Q: The target is a glutathione S-transferase family protein from Pseudomonadota: MIDRRIEAEGFASVMEAIRNTVAGLKDCAIAGPHSYAQIQDLIARSKQRVANFYSDLEQSLKTSAYVAGKGFSVADITTLVTIDFAINAISMPIPETAEAVKTWYAKVAARPSSQA

The starting nanobody is: EVQLVESGGGLVQAGGSLRLSCVASGIPLEYYAMAWYRQPPGNERDWVATIYSDSTFYADSVKGRFTVSRDNAKNTLYLQMNSLEPEDTATYYCWDYFNQIWGQGTLVTVSS

Modelled complex:
Amino acid sequence: MIDRRIEAEGFASVMEAIRNTVAGLKDCAIAGPHSYAQIQDLIARSKQRVANFYSDLEQSLKTSAYVAGKGFSVADITTLVTIDFAINAISMPIPETAEAVKTWYAKVAARPSSQA
Amino acid sequence: EVQLVESGGGLVQAGGSLRLSCVASGIPLEYYAMAWYRQPPGNERDWVATIYSDSTFYADSVKGRFTVSRDNAKNTLYLQMNSLEPEDTATYYCWDYFNQIWGQGTLVTVSS
Repeated sequence: MIDRRIEAEGFASVMEAIRNTVAGLKDCAIAGPHSYAQIQDLIARSKQRVANFYSDLEQSLKTSAYVAGKGFSVADITTLVTIDFAINAISMPIPETAEAVKTWYAKVAARPSSQA
Repeated sequence: EVQLVESGGGLVQAGGSLRLSCVASGIPLEYYAMAWYRQPPGNERDWVATIYSDSTFYADSVKGRFTVSRDNAKNTLYLQMNSLEPEDTATYYCWDYFNQIWGQGTLVTVSS
């Protein structure tokens, strides 16, 4: 439960930053059937939330092997995707001081050899 | 608007194979992450497989039997299901991580 909140808040923060930044998402700043204009000033706050997400994730991973607990789960994949979006779309890589996140990221990213 | 439509479900005998498709329409962003989930009768939705970029990830219960792939030109996600077992019986849904949207689902029934 608690671990799922960090994952969910991180994803929301990253998506908010992306959806207000990317030109192709004009009038689609919020996912769904309705139109919402992009808000330039919101991007800075969204990035602050992303930084807080990295900090919260770091603290959680100091005492948990995986995002949702002791075992690998879909929560790790969602978090990996979230970080990848942050790196590639808004240029927010894992902070250099986030040693537990970096270790976890390397472990999870190396895990998924395609079976096909 | 983003819309996901699954197809390819049906009745199959244990040991058989099925290929599911999920056609996405809307914003065709070829590096977005997509996933398959399944909901067995009377149970919660369980993660099956995820594809993003060139990486694929699988739940332990399907590893080695299921393969997720996509055709970006057709904006279509696939799930190849081999060596099907009765416990694979479920409604299968595709999920788009970026847009946070589900398809309507396609039913797979595996008979013993």

A: All structures and binding effects here are computed, not measured.

Q: Does binding survive Q100R (numbered sequentially), in CDR3, intact?

A: No, it is predicted to weaken. Arginine keeps glutamine's packing against target F11 and adds a salt bridge to target E7. However, binder F98 loses target L25, and binder K63 sits near the like-charged target R111, which may offset the gain.

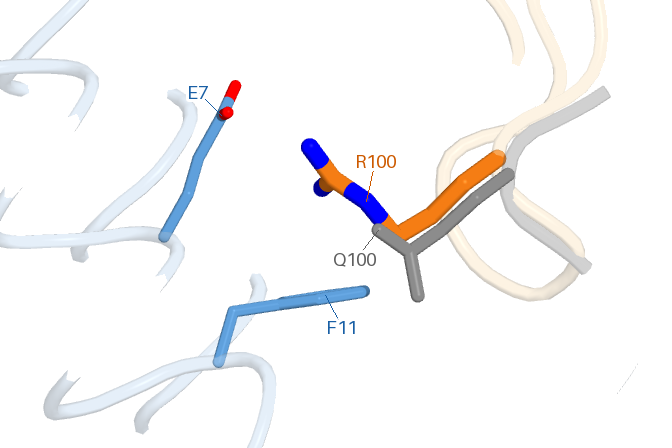
Q100R with target E7 and F11, the old side chain gray, the new orange and target residues blue. Here and below, any dashes link polar atoms that lie close in one sampled model; some don't hold up in repeat predictions, and the text doesn't count them.

Q: Does Y52F, in CDR2, make the nanobody a weaker binder?

A: No, a stronger one by prediction, so it becomes the parent sequence. Both rings lie against target L80, V81 and D84, and shedding the hydroxyl may suit this partly hydrophobic patch. Binder K63 again approaches target R111, so that pairing alone hardly explains the previous round.

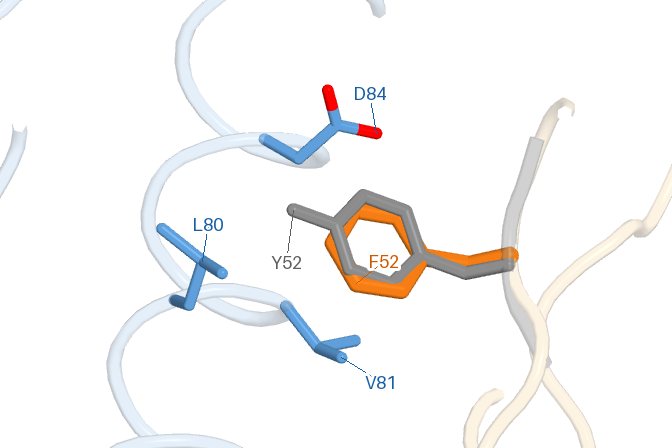
Y52F beside target L80, V81 and D84.

Q: Is the binder improved by F57H, also in CDR2?

A: It appears so in the predictions, and the mutation is kept. Histidine retains phenylalanine's contact with target I77 and trades target L80 for A109. A smaller, more polar ring may fit better here.

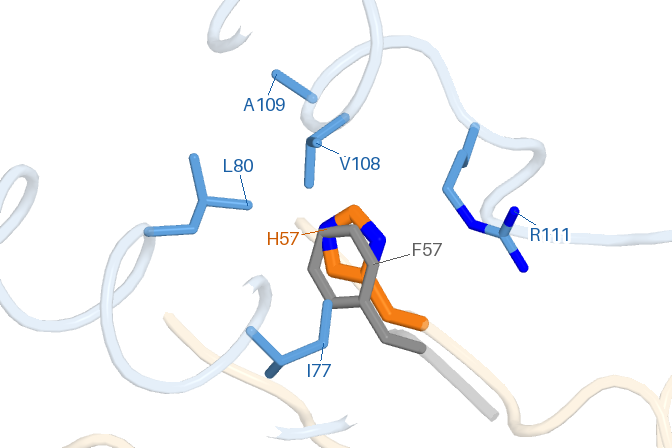
F57H among target I77, L80 and A109.

Q: Will the target be bound less tightly after Y97L, in CDR3?

A: Yes, far less tightly, as modelled. Tyrosine rests on target V81, whereas the leucine variant cannot be placed reliably. Hydrophobicity alone seems insufficient.

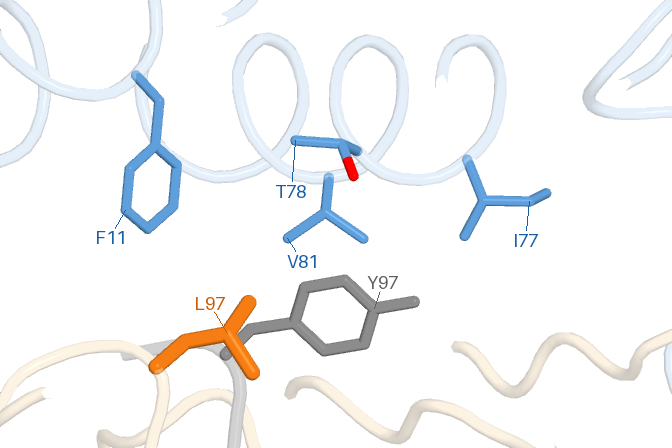
Y97L with target F11, I77 and V81.

Q: Does binding survive Q100A intact?

A: No, predicted binding weakens sharply. Glutamine touches target F11, and with alanine no dependable pose emerges. A methyl group may be too short to reach that ring.

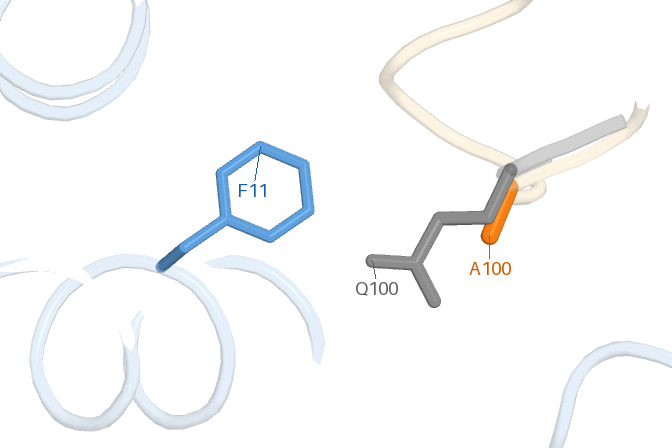
Q100A beside target F11.

Q: Does F98Q, in CDR3, make this a weaker binder?

A: Yes, it is predicted to be much weaker. Phenylalanine meets target M15, I18, R19, L25 and F85, while the variant's placement is uncertain. A polar amide probably suits this mostly hydrophobic patch poorly.

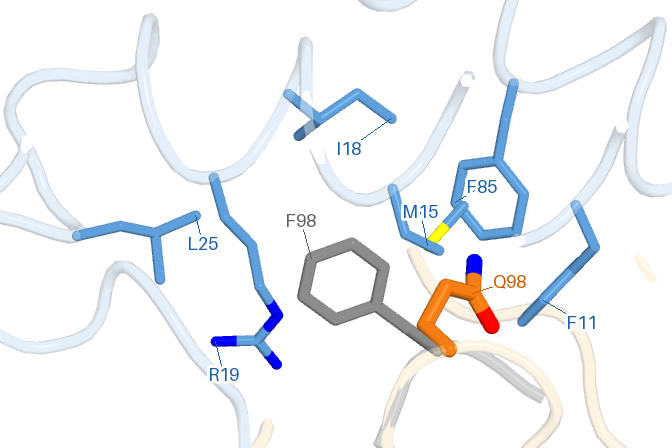
F98Q laid onto the earlier pose, with target M15, I18, R19, L25 and F85.

Q: Is the binder improved by F52H?

A: It appears not; predicted binding hardly changes, and F52 stays. Histidine loses target L80, keeps V81 and D84, and hydrogen-bonds to D84. The new bond may compensate for the lost packing.

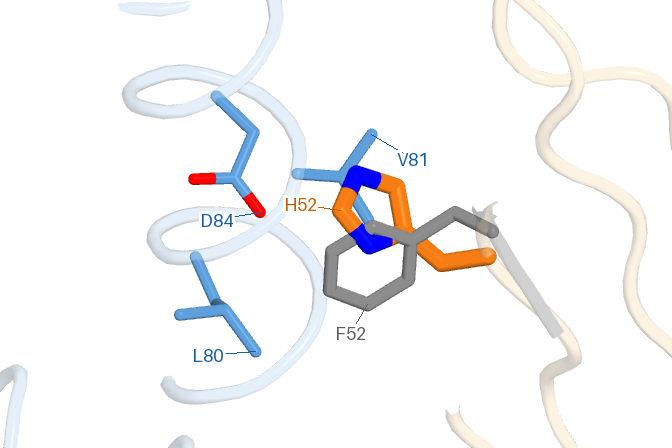
F52H with target L80, V81 and D84.

Q: Will the target be bound less tightly after Q100N?

A: Yes, a large loss is predicted. Glutamine's contact with target F11 gives way to an unresolved pose. Asparagine has the same amide on a chain one carbon shorter, suggesting that reach matters.

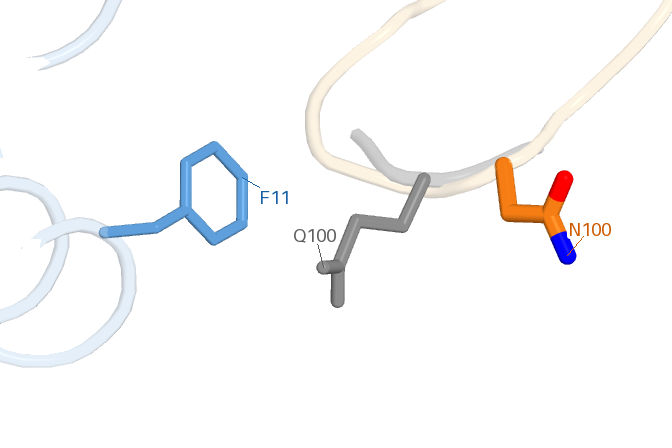
Q100N beside target F11.

Q: Does binding survive F52M intact?

A: Yes, essentially intact in the model, and the parent sequence stands. Flexible, nonpolar methionine covers target L80, V81 and D84 as phenylalanine does, so a ring seems optional. A backbone hydrogen bond between binder T56 and target S114 appears without clear benefit.

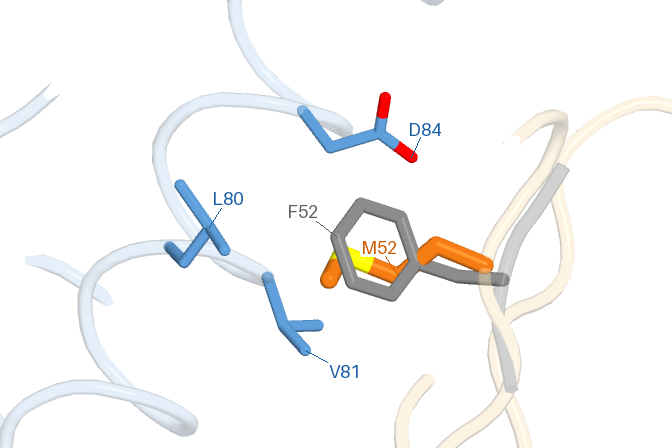
F52M against target L80, V81 and D84.

Q: Does F98L make this a weaker binder?

A: No, it is predicted to be stronger, and L98 joins the parent sequence. The ring's packing against target M15, I18, R19, L25 and F85 is replaced by a backbone hydrogen bond to R19. Leucine may fit more easily while remaining hydrophobic, but the contacts do not really explain the gain.

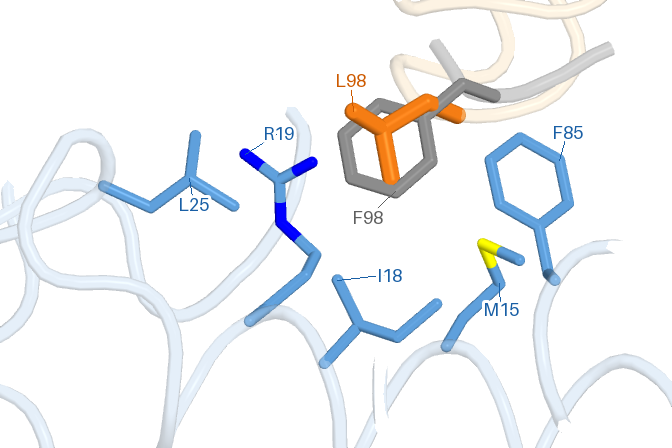
F98L among target M15, I18, R19, L25 and F85.

Q: Is the binder improved by D54G, in CDR2?

A: It appears not; the prediction is about the same, so D54 remains. Neither residue touches the target steadily, which may be why removing the charge matters little.

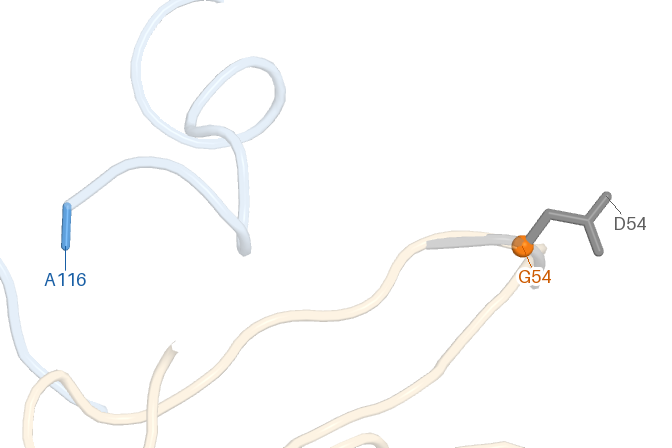
D54G with target A116.

Q: Will the target be bound less tightly after L98Y?

A: Yes, far less tightly by prediction. Leucine has its backbone bond to target R19, but tyrosine yields no trustworthy pose. Since phenylalanine is tolerated, the hydroxyl's added bulk or polarity may be responsible.

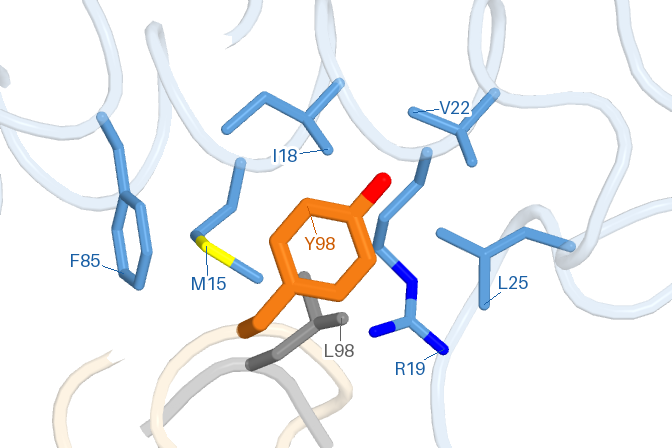
L98Y among target M15, I18, R19, V22 and F85.

Q: Does binding survive F52K intact?

A: No, modelled binding falls steeply, and the pose shifts. Lysine keeps target L80 and forms a salt bridge with target D84, but loses V81, while binder S53 loses its hydrogen bond to that aspartate. The charge pair apparently cannot repay those losses.

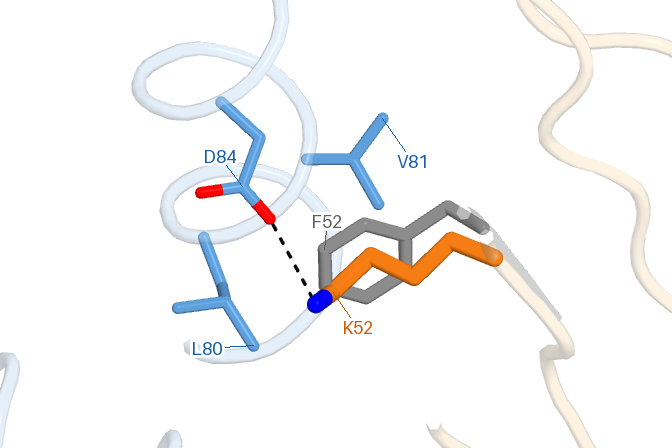
F52K beside target L80, V81 and D84.

Q: Does T50D, in CDR2, make this a weaker binder?

A: Yes, far weaker, as computed. Threonine sits against target I77, whereas aspartate, in a different pose, touches target V22 and hydrogen-bonds to the backbone of target G24. A charge is probably unwelcome against the nonpolar isoleucine.

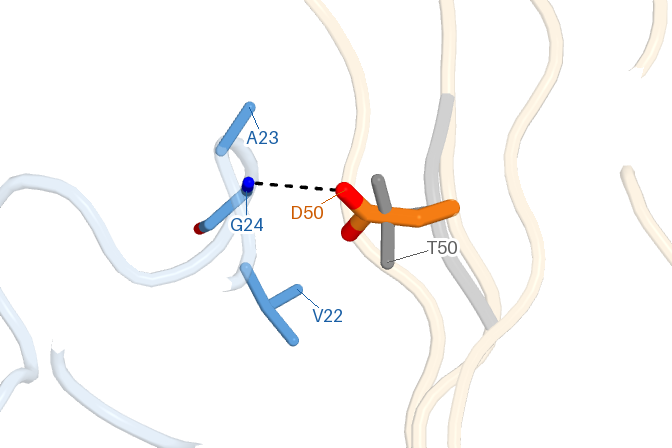
T50D with target V22, A23 and G24, the old binder laid onto the new pose.

Q: Is the binder improved by D54N?

A: It appears not; expected binding is much the same, and the mutation is dropped. Like aspartate, neutral asparagine finds no lasting partner on the target.

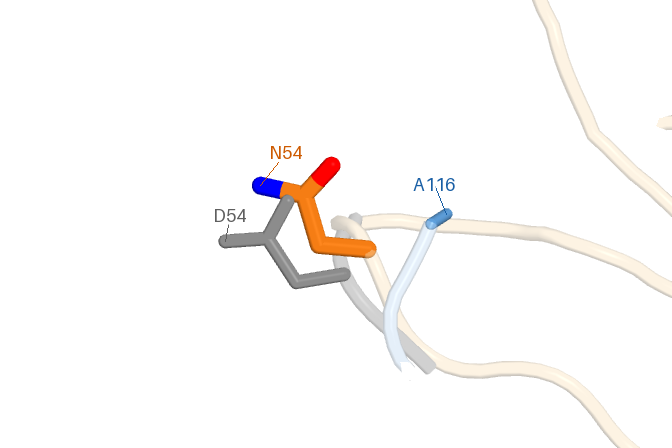
D54N with target A116.

Q: Will the target be bound less tightly after L98A?

A: Yes, much less tightly in the model. Leucine's backbone bond to target R19 gives way to an uncertain placement. Alanine offers the same backbone, so side-chain bulk seems to matter too.

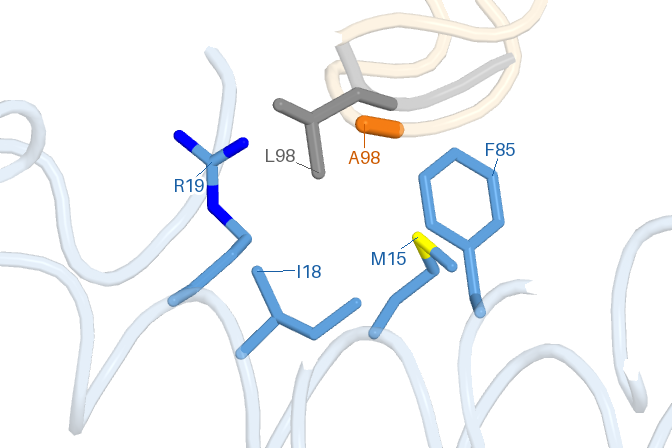
L98A among target M15, I18, R19 and F85.

Q: Does binding survive F52L intact?

A: No, it is predicted to weaken. Leucine keeps target L80 and V81 but loses target D84, which also loses its hydrogen bond with binder S53. The branched side chain may span this patch less well.

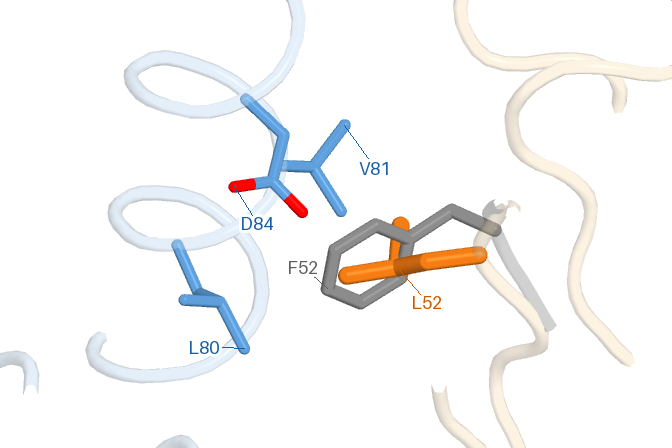
F52L against target L80, V81 and D84.

Q: Does T56S, in CDR2, make this a weaker binder?

A: No, predicted binding is about unchanged, and T56 stays. Both residues only graze the target loop at S113 and S114, so threonine's methyl group seems to contribute little.

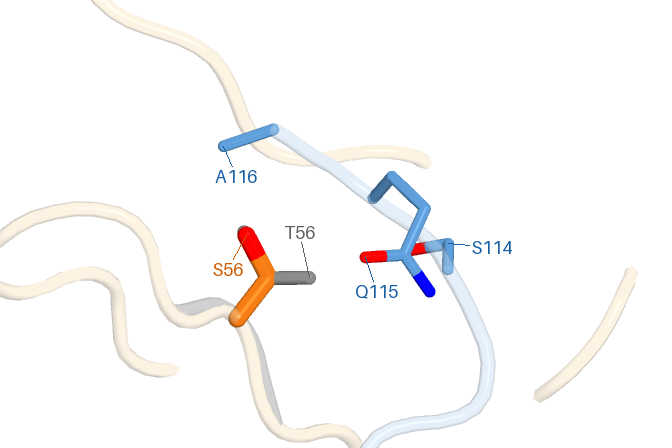
T56S near target S114, Q115 and A116.

Q: Is the binder improved by Y97V?

A: It appears not; computed binding worsens greatly. Tyrosine contacts target F11 and V81 in this parent sequence, while valine leaves the pose in doubt. As with leucine, an aliphatic side chain seems unable to replace the longer aromatic one.

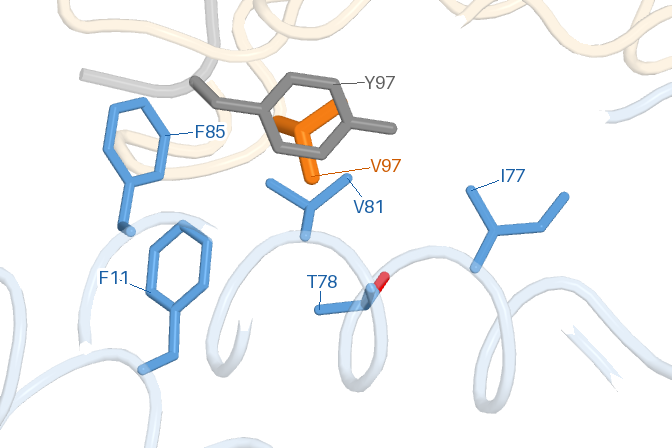
Y97V with target F11, V81 and F85.

Q: Which design comes out best overall?

A: The one carrying Y52F, F57H and F98L, predicted to bind far better than the start, with a confidently modelled interface: EVQLVESGGGLVQAGGSLRLSCVASGIPLEYYAMAWYRQPPGNERDWVATIFSDSTHYADSVKGRFTVSRDNAKNTLYLQMNSLEPEDTATYYCWDYLNQIWGQGTLVTVSS

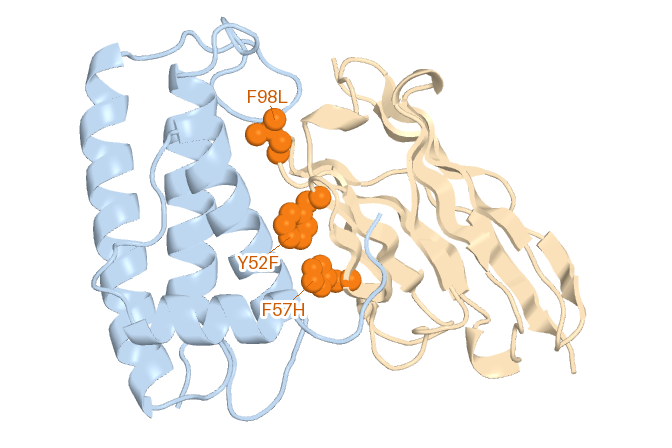
The whole final complex, target pale blue and binder pale orange, with side chains that differ from the start as orange spheres.

Q: What does this target want from a binder?

A: The predictions favor uncharged side chains over the helical face bearing target I77, L80 and V81. Binder A33, W47, T50, F52, H57 and Y97 cover it. Polar links join binder S53, Y58 and D60 to target D84, S114 and R111 respectively, though no round mutates those three.

In the binder's CDR2, they favor histidine over phenylalanine at 57, and phenylalanine, methionine or histidine at 52, each touching both target V81 and D84. In CDR3, they favor tyrosine at 97 and glutamine at 100, both against target F11, with medium-sized, hydrophobic leucine at 98.

They argue against aspartate at 50, lysine or leucine at 52, smaller aliphatic residues at 97, tiny or polar ones at 98, and shorter ones or arginine at 100. Neither mutation that adds a salt bridge improves predicted binding, and the changes tried at the peripheral binder positions 54 and 56 make little difference.